# Nanobody design against a DUF1027 domain-containing protein

Target, a DUF1027 domain-containing protein from Bacillales: MFEVDGQTYNVVEDYRDGFNEEAFKQRYSDILGKYDFIVGDWGYDQLRLKGFYDDQNNKATFDTKASTINDYLLEYCNFGCAYFIVQRVEK

Starting nanobody, numbered sequentially along its chain: QVQLQESGGGLVQAGGSLRLSCAASGRTSSIQAMGWFRQAPGKEREFVAAINWYIGIPKYVDSVKGRFTISRDNSKNTVYLEMNSLKPEDTAVYYCGASTKPTDKLRRESIYEYWGQGTQVTVSS

The two are predicted to dock like this:
Amino acid sequence: MFEVDGQTYNVVEDYRDGFNEEAFKQRYSDILGKYDFIVGDWGYDQLRLKGFYDDQNNKATFDTKASTINDYLLEYCNFGCAYFIVQRVEK
Amino acid sequence: QVQLQESGGGLVQAGGSLRLSCAASGRTSSIQAMGWFRQAPGKEREFVAAINWYIGIPKYVDSVKGRFTISRDNSKNTVYLEMNSLKPEDTAVYYCGASTKPTDKLRRESIYEYWGQGTQVTVSS
């Protein structure tokens, strides 16, 4: 559990030790705070962050639903790419 | 206040297939992960498979990879375990567990707060 920009997160997936709290905070922007999940990957040795909504969230579109995270990772984080997923949790 | 009910167990010959179901009821909106564990006679309960509820990334024990598939149907609050190429050593009572903890440690028995009663799977040689 960690905090950034007034939001609290838990790590819910950490593949090949991809999660680094300091790197996450450096790449974080306030627009990511609206999402239910944030996926981070190291596809080119630089951390990339992308937000997703829970599938039942009214804001979710077909390309921001959490159920599509695997498809996103297959496209952007090839075999061997380290990645992680954090979930926003209530304080 | 999550209740879990397993079904789909039975007797099958080696090489056969079974599909286990685990239906969740009660306060199902709090579920973060569901998993399958098994206990053979005289052995401790061991991890088999688990899936993160919202994301759907599965995890398996090595001995079942390529033979077992865990999946979920969130509209029915149900998780499934499709078991193929069954072996006598797969014989066990299979238990469904549910966790309300947002964690990546889905293999750990201790994160599962709710359990079903178990369903017997028997694989004859």
């Amino acid at each position: 559990m960690f905090e950034v920009d007034g939001q609290t997160y838990n790590v819910v997936e950490d593949y090949r030790d991809g999660f680094n709290e300091e790197a996450f905070k450096q790449r974080y922007s306030d627009i990511l705070g609206k999402y239910d999940f944030i996926v981070g990957d190291w596809g080119y040795d630089q951390l990339r962050l992308k937000g997703f909504y829970d599938d039942q969230n009214n804001k979710a579109t077909f390309d921001t639903k959490a159920s599509t995270i695997n498809d996103y990772l297959l496209e952007y984080c090839n075999f061997g790419c380290a990645y992680f997923i954090v979930q926003r949790v209530e304080k | 206040q999550v209740q879990l009910q397993e079904s789909g167990g039975g007797l099958v010959q080696a090489g056969g297939s079974l599909r286990l179901s685990c239906a969740a009821s009660g306060r199902t909106s709090s579920i973060q992960a569901m998993g399958w564990f098994r206990q053979a006679p005289g052995k401790e309960r061991e991890f088999v498979a688990a899936i993160n509820w919202y994301i759907g990334i599965p995890k398996y024990v090595d001995s079942v990879k390529g033979r077992f598939t865990i999946s979920r149907d969130n509209s029915k609050n149900t998780v499934y375990l499709e078991m193929n190429s069954l072996k006598p050593e797969d014989t066990a009572v299979y238990y469904c567990g549910a966790s309300t903890k947002p964690t990546d440690k889905l293999r750990r028995e201790s994160i599962y707060e709710y359990w079903g009663q178990g369903t017997q799977v028997t694989v004859s040689s």

All structures and binding outcomes here are computational predictions, and none has been measured.

## CDR1 and CDR2 at the target surface

The first round replaces Q with N at position 32, in the binder's CDR1, and the variant performs on a par with the starting design in silico. Both side chains hydrogen bond to target Q87, so the amide can apparently be one carbon shorter and still reach its partner. Elsewhere, binder I57 loses touch with target N70, at no evident cost. The starting design remains the incumbent, the best design so far.

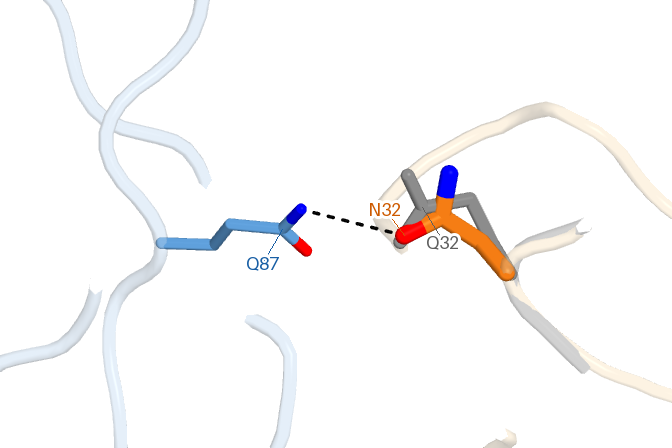
Q to N at position 32 beside target Q87, with the old side chain in gray, the new one in orange and the target in blue. Dashes in these pictures mark polar contacts in a single prediction; only those that persist from model to model count as bonds in the text.

Next comes I to G at position 55, in CDR2, which underperforms the incumbent by a wide margin. I55 rests against target F37, I69 and I85, a hydrophobic patch formed where strand and helix meet. With glycine, the model cannot place the binder reliably. Removing the side chain probably leaves this patch uncovered and loosens the loop as well, and I55 stays.

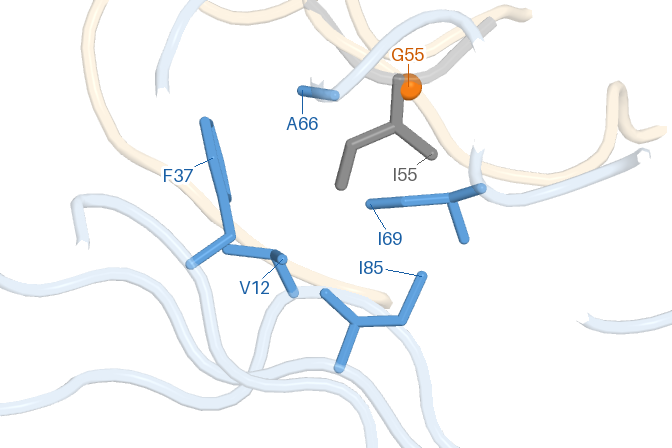
I to G at position 55, overlaid on the earlier design's pose, with target V12, F37, A66, I69 and I85.

Replacing G with L at position 56, also in CDR2, outperforms the incumbent in silico. The glycine has no consistent contact with the target, whereas leucine reaches S67 on the target's helix. The likely benefit is extra buried surface right beside I55, though a less flexible backbone could also contribute. The L56 design becomes the incumbent.

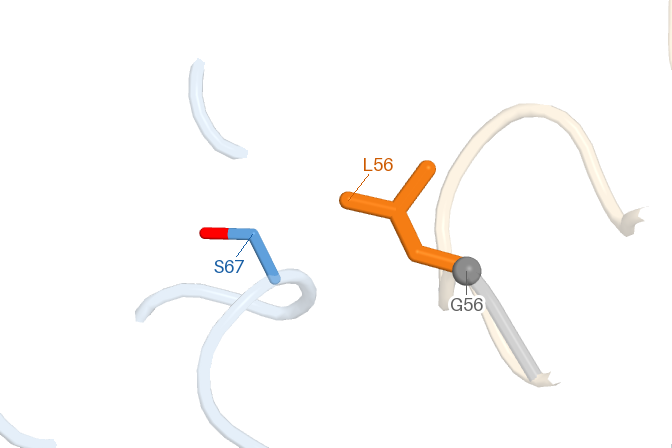
G to L at position 56, shown with target S67.

The following round tries K to Y at position 59, at the end of CDR2, and the variant underperforms. K59 forms a salt bridge with target E13. Tyrosine still hydrogen bonds to that glutamate but brings no positive charge, which suggests that charge pairing is worth more here than a neutral polar contact. Lysine is kept.

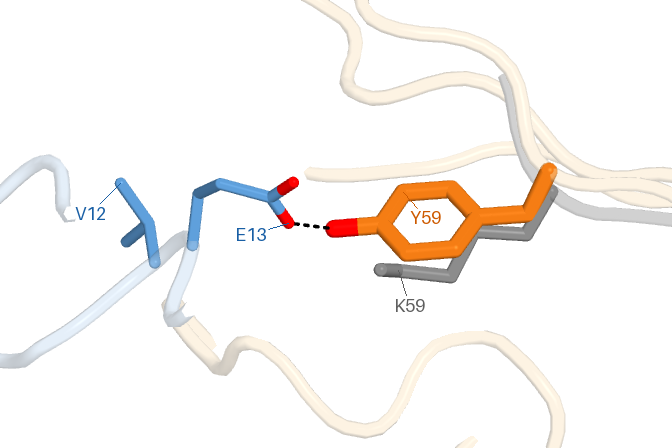
K to Y at position 59, shown with target V12 and E13.

## The target strand around V12

In CDR3, P to D at position 102 underperforms severely in silico. P102 lies against target N10 and V89, and its backbone hydrogen bonds to N10. The aspartate variant has no dependable predicted binding geometry. One plausible reason is that a carboxylate is costly to strip of water and finds no positive partner among these neighbors. The replacement is discarded.

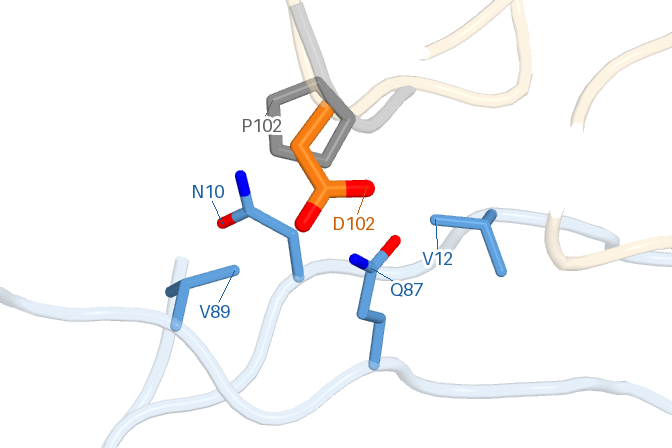
P to D at position 102, overlaid on the earlier design's pose, with target N10, V12, Q87 and V89.

With D to H at position 104, further along CDR3, the design underperforms the incumbent. D104 makes a backbone-to-backbone hydrogen bond with target V11 and lies along V11, V12 and E13, with its negative charge close to that of target D14. Histidine removes this like-charge pairing, keeps the backbone bond and touches V12, E13 and D14. However, it no longer nestles against V11, and binder I57 loses its contact with E13.

Those losses may outweigh any electrostatic relief, so D104 stays. A charge pairing that looks unfavorable has to be weighed against everything else the residue does.

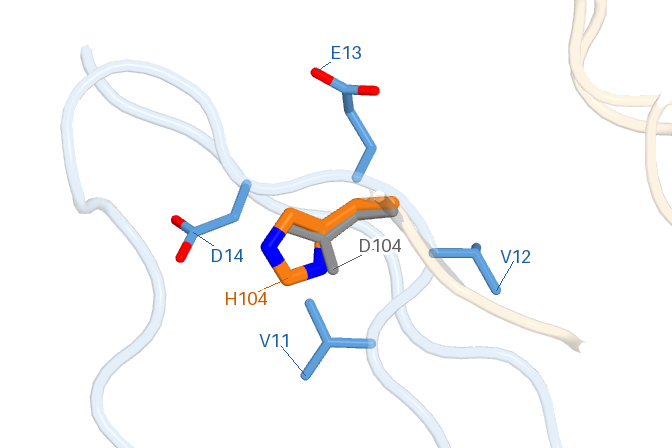
D to H at position 104, shown with target V11, V12, E13 and D14.

Back in CDR2, N to G at position 52 underperforms by a long way. N52 only grazes target V12, yet without its side chain the model finds no convincing placement for the binder. So light a contact does not explain the result. The asparagine may help hold CDR2 in shape, and it is retained.

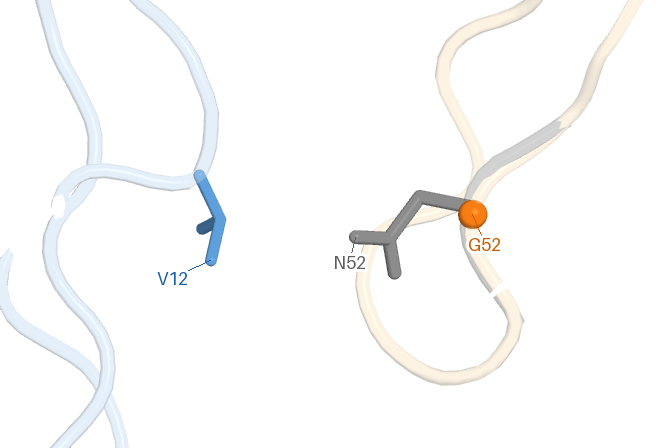
N to G at position 52, overlaid on the earlier design's pose, with target V12.

The next round makes the replacement P to S at position 102, and this CDR3 variant outperforms the incumbent in silico. Serine keeps both the backbone hydrogen bond to target N10 and the close fit against it. It gives up proline's contact with V89 and gains a hydrogen bond to target Q87.

A small, neutral hydroxyl seems well suited to a site flanked by amide side chains, where the charged aspartate fares poorly. The new incumbent carries L56 and S102.

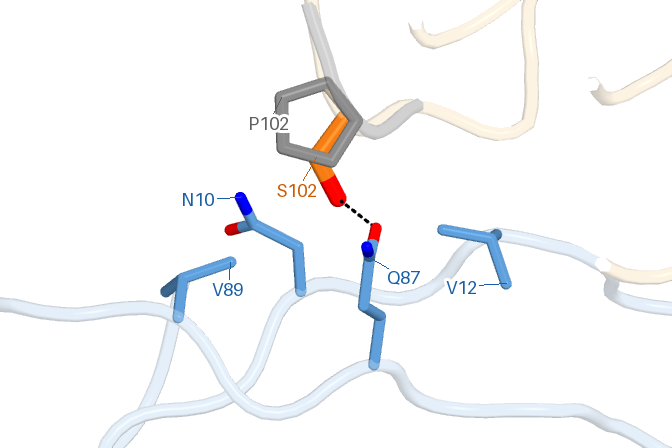
P to S at position 102, shown with target N10, V12, Q87 and V89.

## The sites near target F37 and Q87

Y to T at position 54, in CDR2, heavily underperforms in silico. Binder Y54 lies against target F37 and target D54, a loop residue that happens to share its number. Threonine still meets F37 but no longer reaches D54. The short side chain presumably covers much less of this surface than the aromatic ring does, and tyrosine remains.

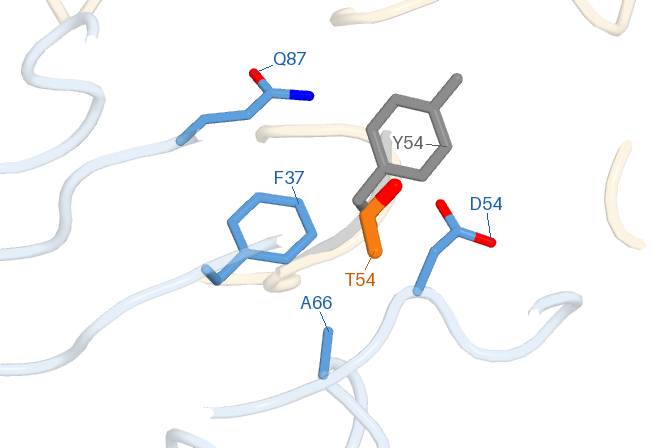
Y to T at binder position 54, shown with target F37, D54, A66 and Q87.

When CDR3 takes S to L at position 102, the design underperforms the incumbent by a large margin. S102 holds target N10 through its backbone and hydrogen bonds to Q87, while the leucine variant cannot be positioned with any certainty. Leucine has no hydroxyl, but neither does the tolerated proline, so bulk is the more likely problem. Taken together, the variants point to a site for a compact, uncharged residue. S102 is kept.

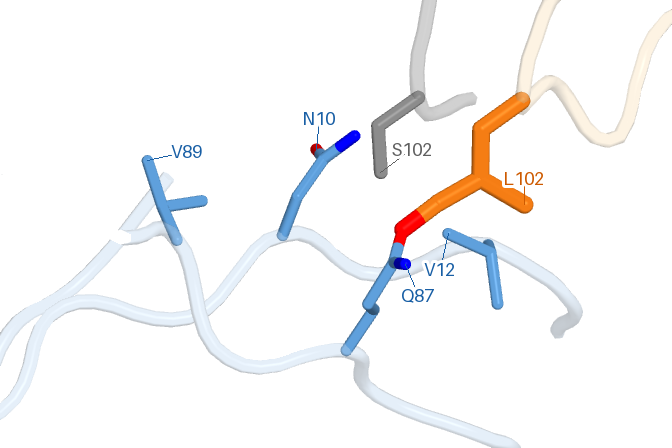
S to L at position 102, shown with target N10, V12, Q87 and V89.

## CDR2 from position 52 to position 58

Replacing I with W at position 57 produces a variant that greatly underperforms in silico. In the incumbent, I57 leans on target E13, the same residue that pairs with binder K59. With tryptophan, the predicted complex is too uncertain to read contacts from. The large, rigid ring may not fit the space that isoleucine occupies, and the incumbent is unchanged.

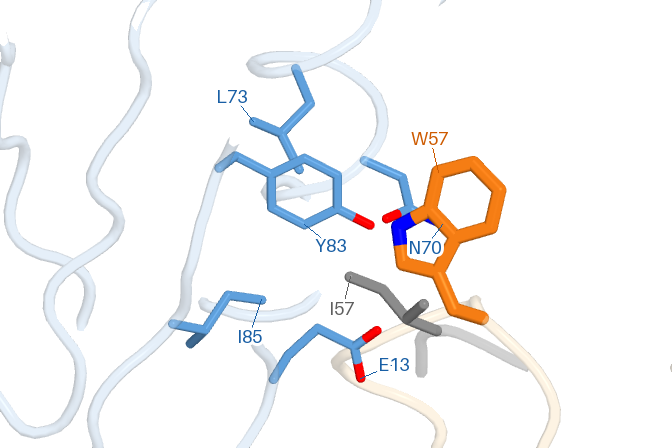
I to W at position 57, shown with target E13, N70, L73, Y83 and I85.

The round with N to Y at position 52 also ends with the variant underperforming badly. Asparagine makes only a glancing contact with target V12, and tyrosine leaves the binder without a reliable placement. Since both removing and enlarging the side chain are so costly, N52 may fill a confined space or support the loop through its amide. The target contacts alone cannot settle this, and N52 stays.

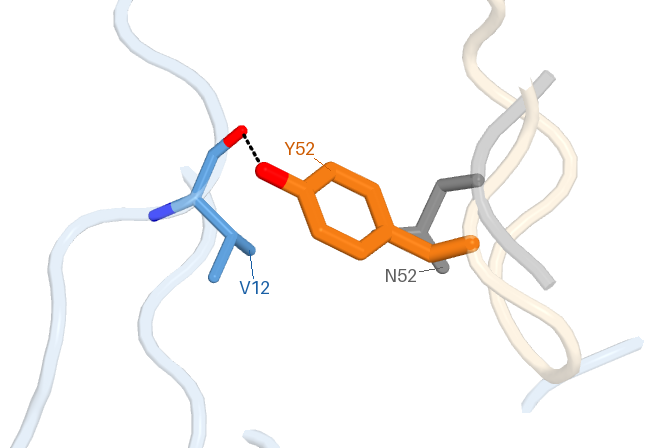
N to Y at position 52, overlaid on the earlier design's pose, with target V12.

Y to W at position 54 underperforms sharply in silico. Tryptophan touches target F37 and D54 just as tyrosine does, so the identity of the partners does not account for the drop. With threonine also faring poorly, the site may need the particular size and shape of tyrosine, or perhaps its ring-mounted hydroxyl. Keeping the same neighbors does not guarantee an equally good fit, and Y54 is retained.

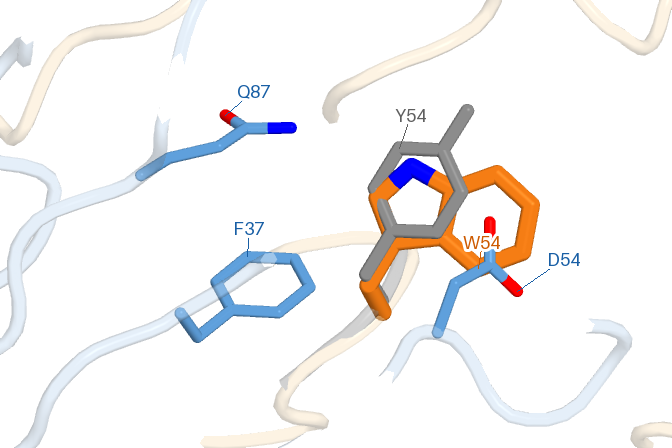
Y to W at binder position 54, shown with target F37, D54 and Q87.

Next is I to L at position 57, and the incumbent outperforms this variant by far. Leucine rests against N70 on the target's helix, in place of isoleucine's contact with E13 on the strand. The two residues have the same size and similar hydrophobicity, but isoleucine branches closer to the backbone. That shape may be what directs the side chain toward E13 or steadies the loop, and the replacement is dropped.

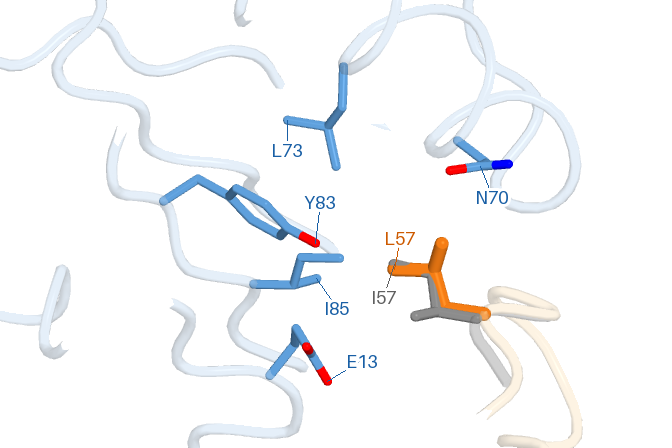
I to L at position 57, shown with target E13, N70, L73, Y83 and I85.

With I to K at position 57, the design underperforms steeply in silico. A lysine could in principle pair with target E13, which I57 contacts, but the model reaches no trustworthy arrangement of the two proteins. Binder K59 already supplies a positive partner for E13, and a long, flexible chain probably cannot reproduce isoleucine's compact fit. I57 remains.

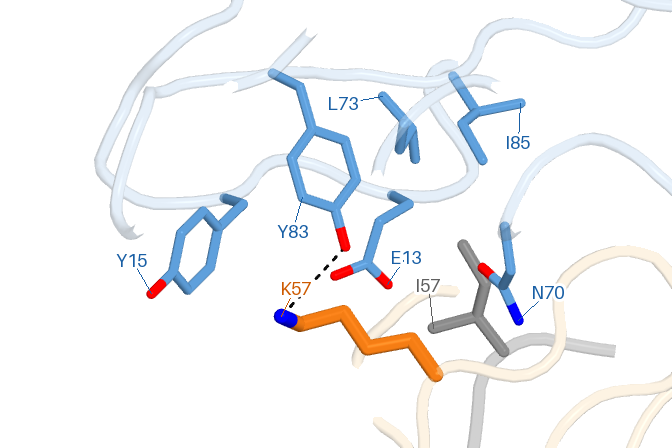
I to K at position 57, shown with target E13, Y15, N70, L73, Y83 and I85.

The replacement P to A at position 58 outperforms the incumbent in silico. Neither proline nor alanine makes a lasting contact with the target. The difference appears nearby, where binder I55 now also touches target V12. Releasing proline's constraint on the backbone may let CDR2 settle more fully onto the hydrophobic patch. A58 joins L56 and S102 in the incumbent.

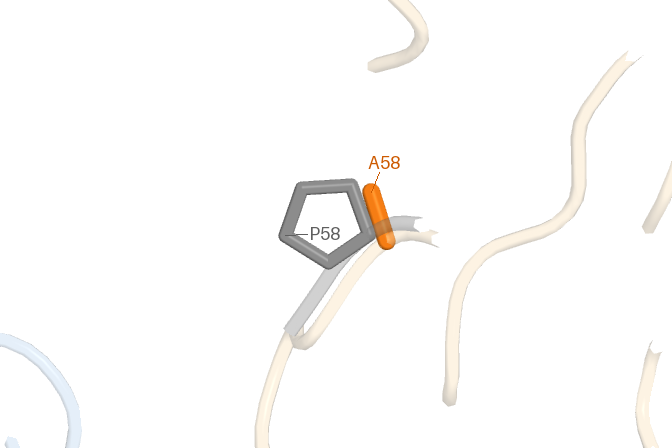
P to A at position 58, with no target residue near enough to be drawn.

Changing I to D at position 57 gives a variant that underperforms the incumbent by a wide margin. Isoleucine's nonpolar contact with target E13 has no clear counterpart, because the aspartate variant cannot be placed reliably. Repulsion from E13 could contribute. Still, tryptophan, leucine and lysine all fare very poorly too, so the more general inference is that this position depends on isoleucine's shape. The replacement is not adopted.

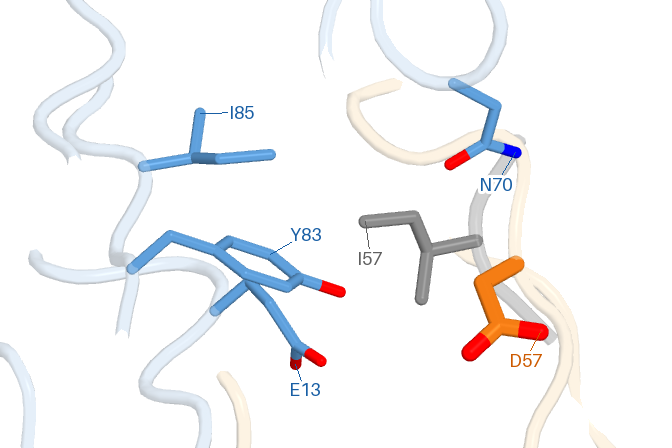
I to D at position 57, overlaid on the earlier design's pose, with target E13, N70, Y83 and I85.

## The whole interface and what the predictions favor

The best design overall combines G to L at position 56, P to A at position 58 and P to S at position 102. It far outperforms the starting nanobody in silico, and its interface is modelled with confidence.

Final sequence: QVQLQESGGGLVQAGGSLRLSCAASGRTSSIQAMGWFRQAPGKEREFVAAINWYILIAKYVDSVKGRFTISRDNSKNTVYLEMNSLKPEDTAVYYCGASTKSTDKLRRESIYEYWGQGTQVTVSS

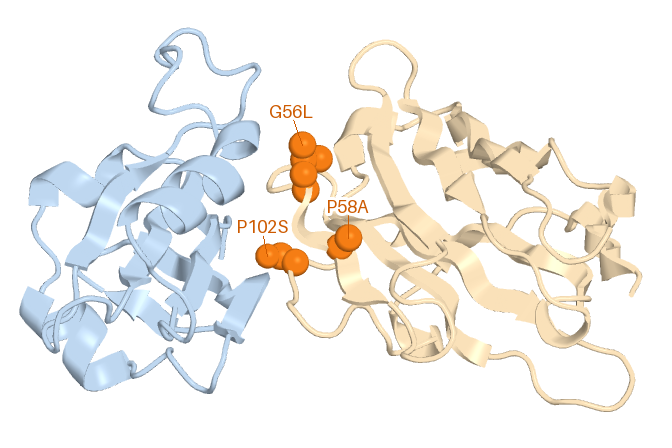
The final complex, with the target in pale blue, the binder in pale orange and the side chains that differ from the start as orange spheres.

The predictions favor a CDR2 that fits closely over the target's hydrophobic patch. Binder I55 covers target V12, F37, I69 and I85, binder Y54 spans target F37 and D54, and binder L56 extends the interface to target S67. Target E13 is best served by isoleucine at binder position 57 and a positive charge at position 59. Binder N52 and A58 have little or no target contact and probably act through the shape of the loop.

In CDR3, the predictions favor backbone hydrogen bonds to target N10 and V11, made by binder S102 and D104. Position 102 does best with a small, neutral side chain that can hydrogen bond to target Q87, and aspartate is preferred to histidine at 104 despite the nearby target D14. In CDR1, either glutamine or asparagine at position 32 provides an amide for Q87.

The changes to avoid, on these predictions, are stripping the side chain from position 52 or 55, adding bulk at 52 or 102, putting a negative charge at 57 or 102, and giving up the charge at 59. Even conservative replacements deserve caution at positions 54 and 57, where the modelled interface appears to need a specific shape as well as the appropriate chemistry.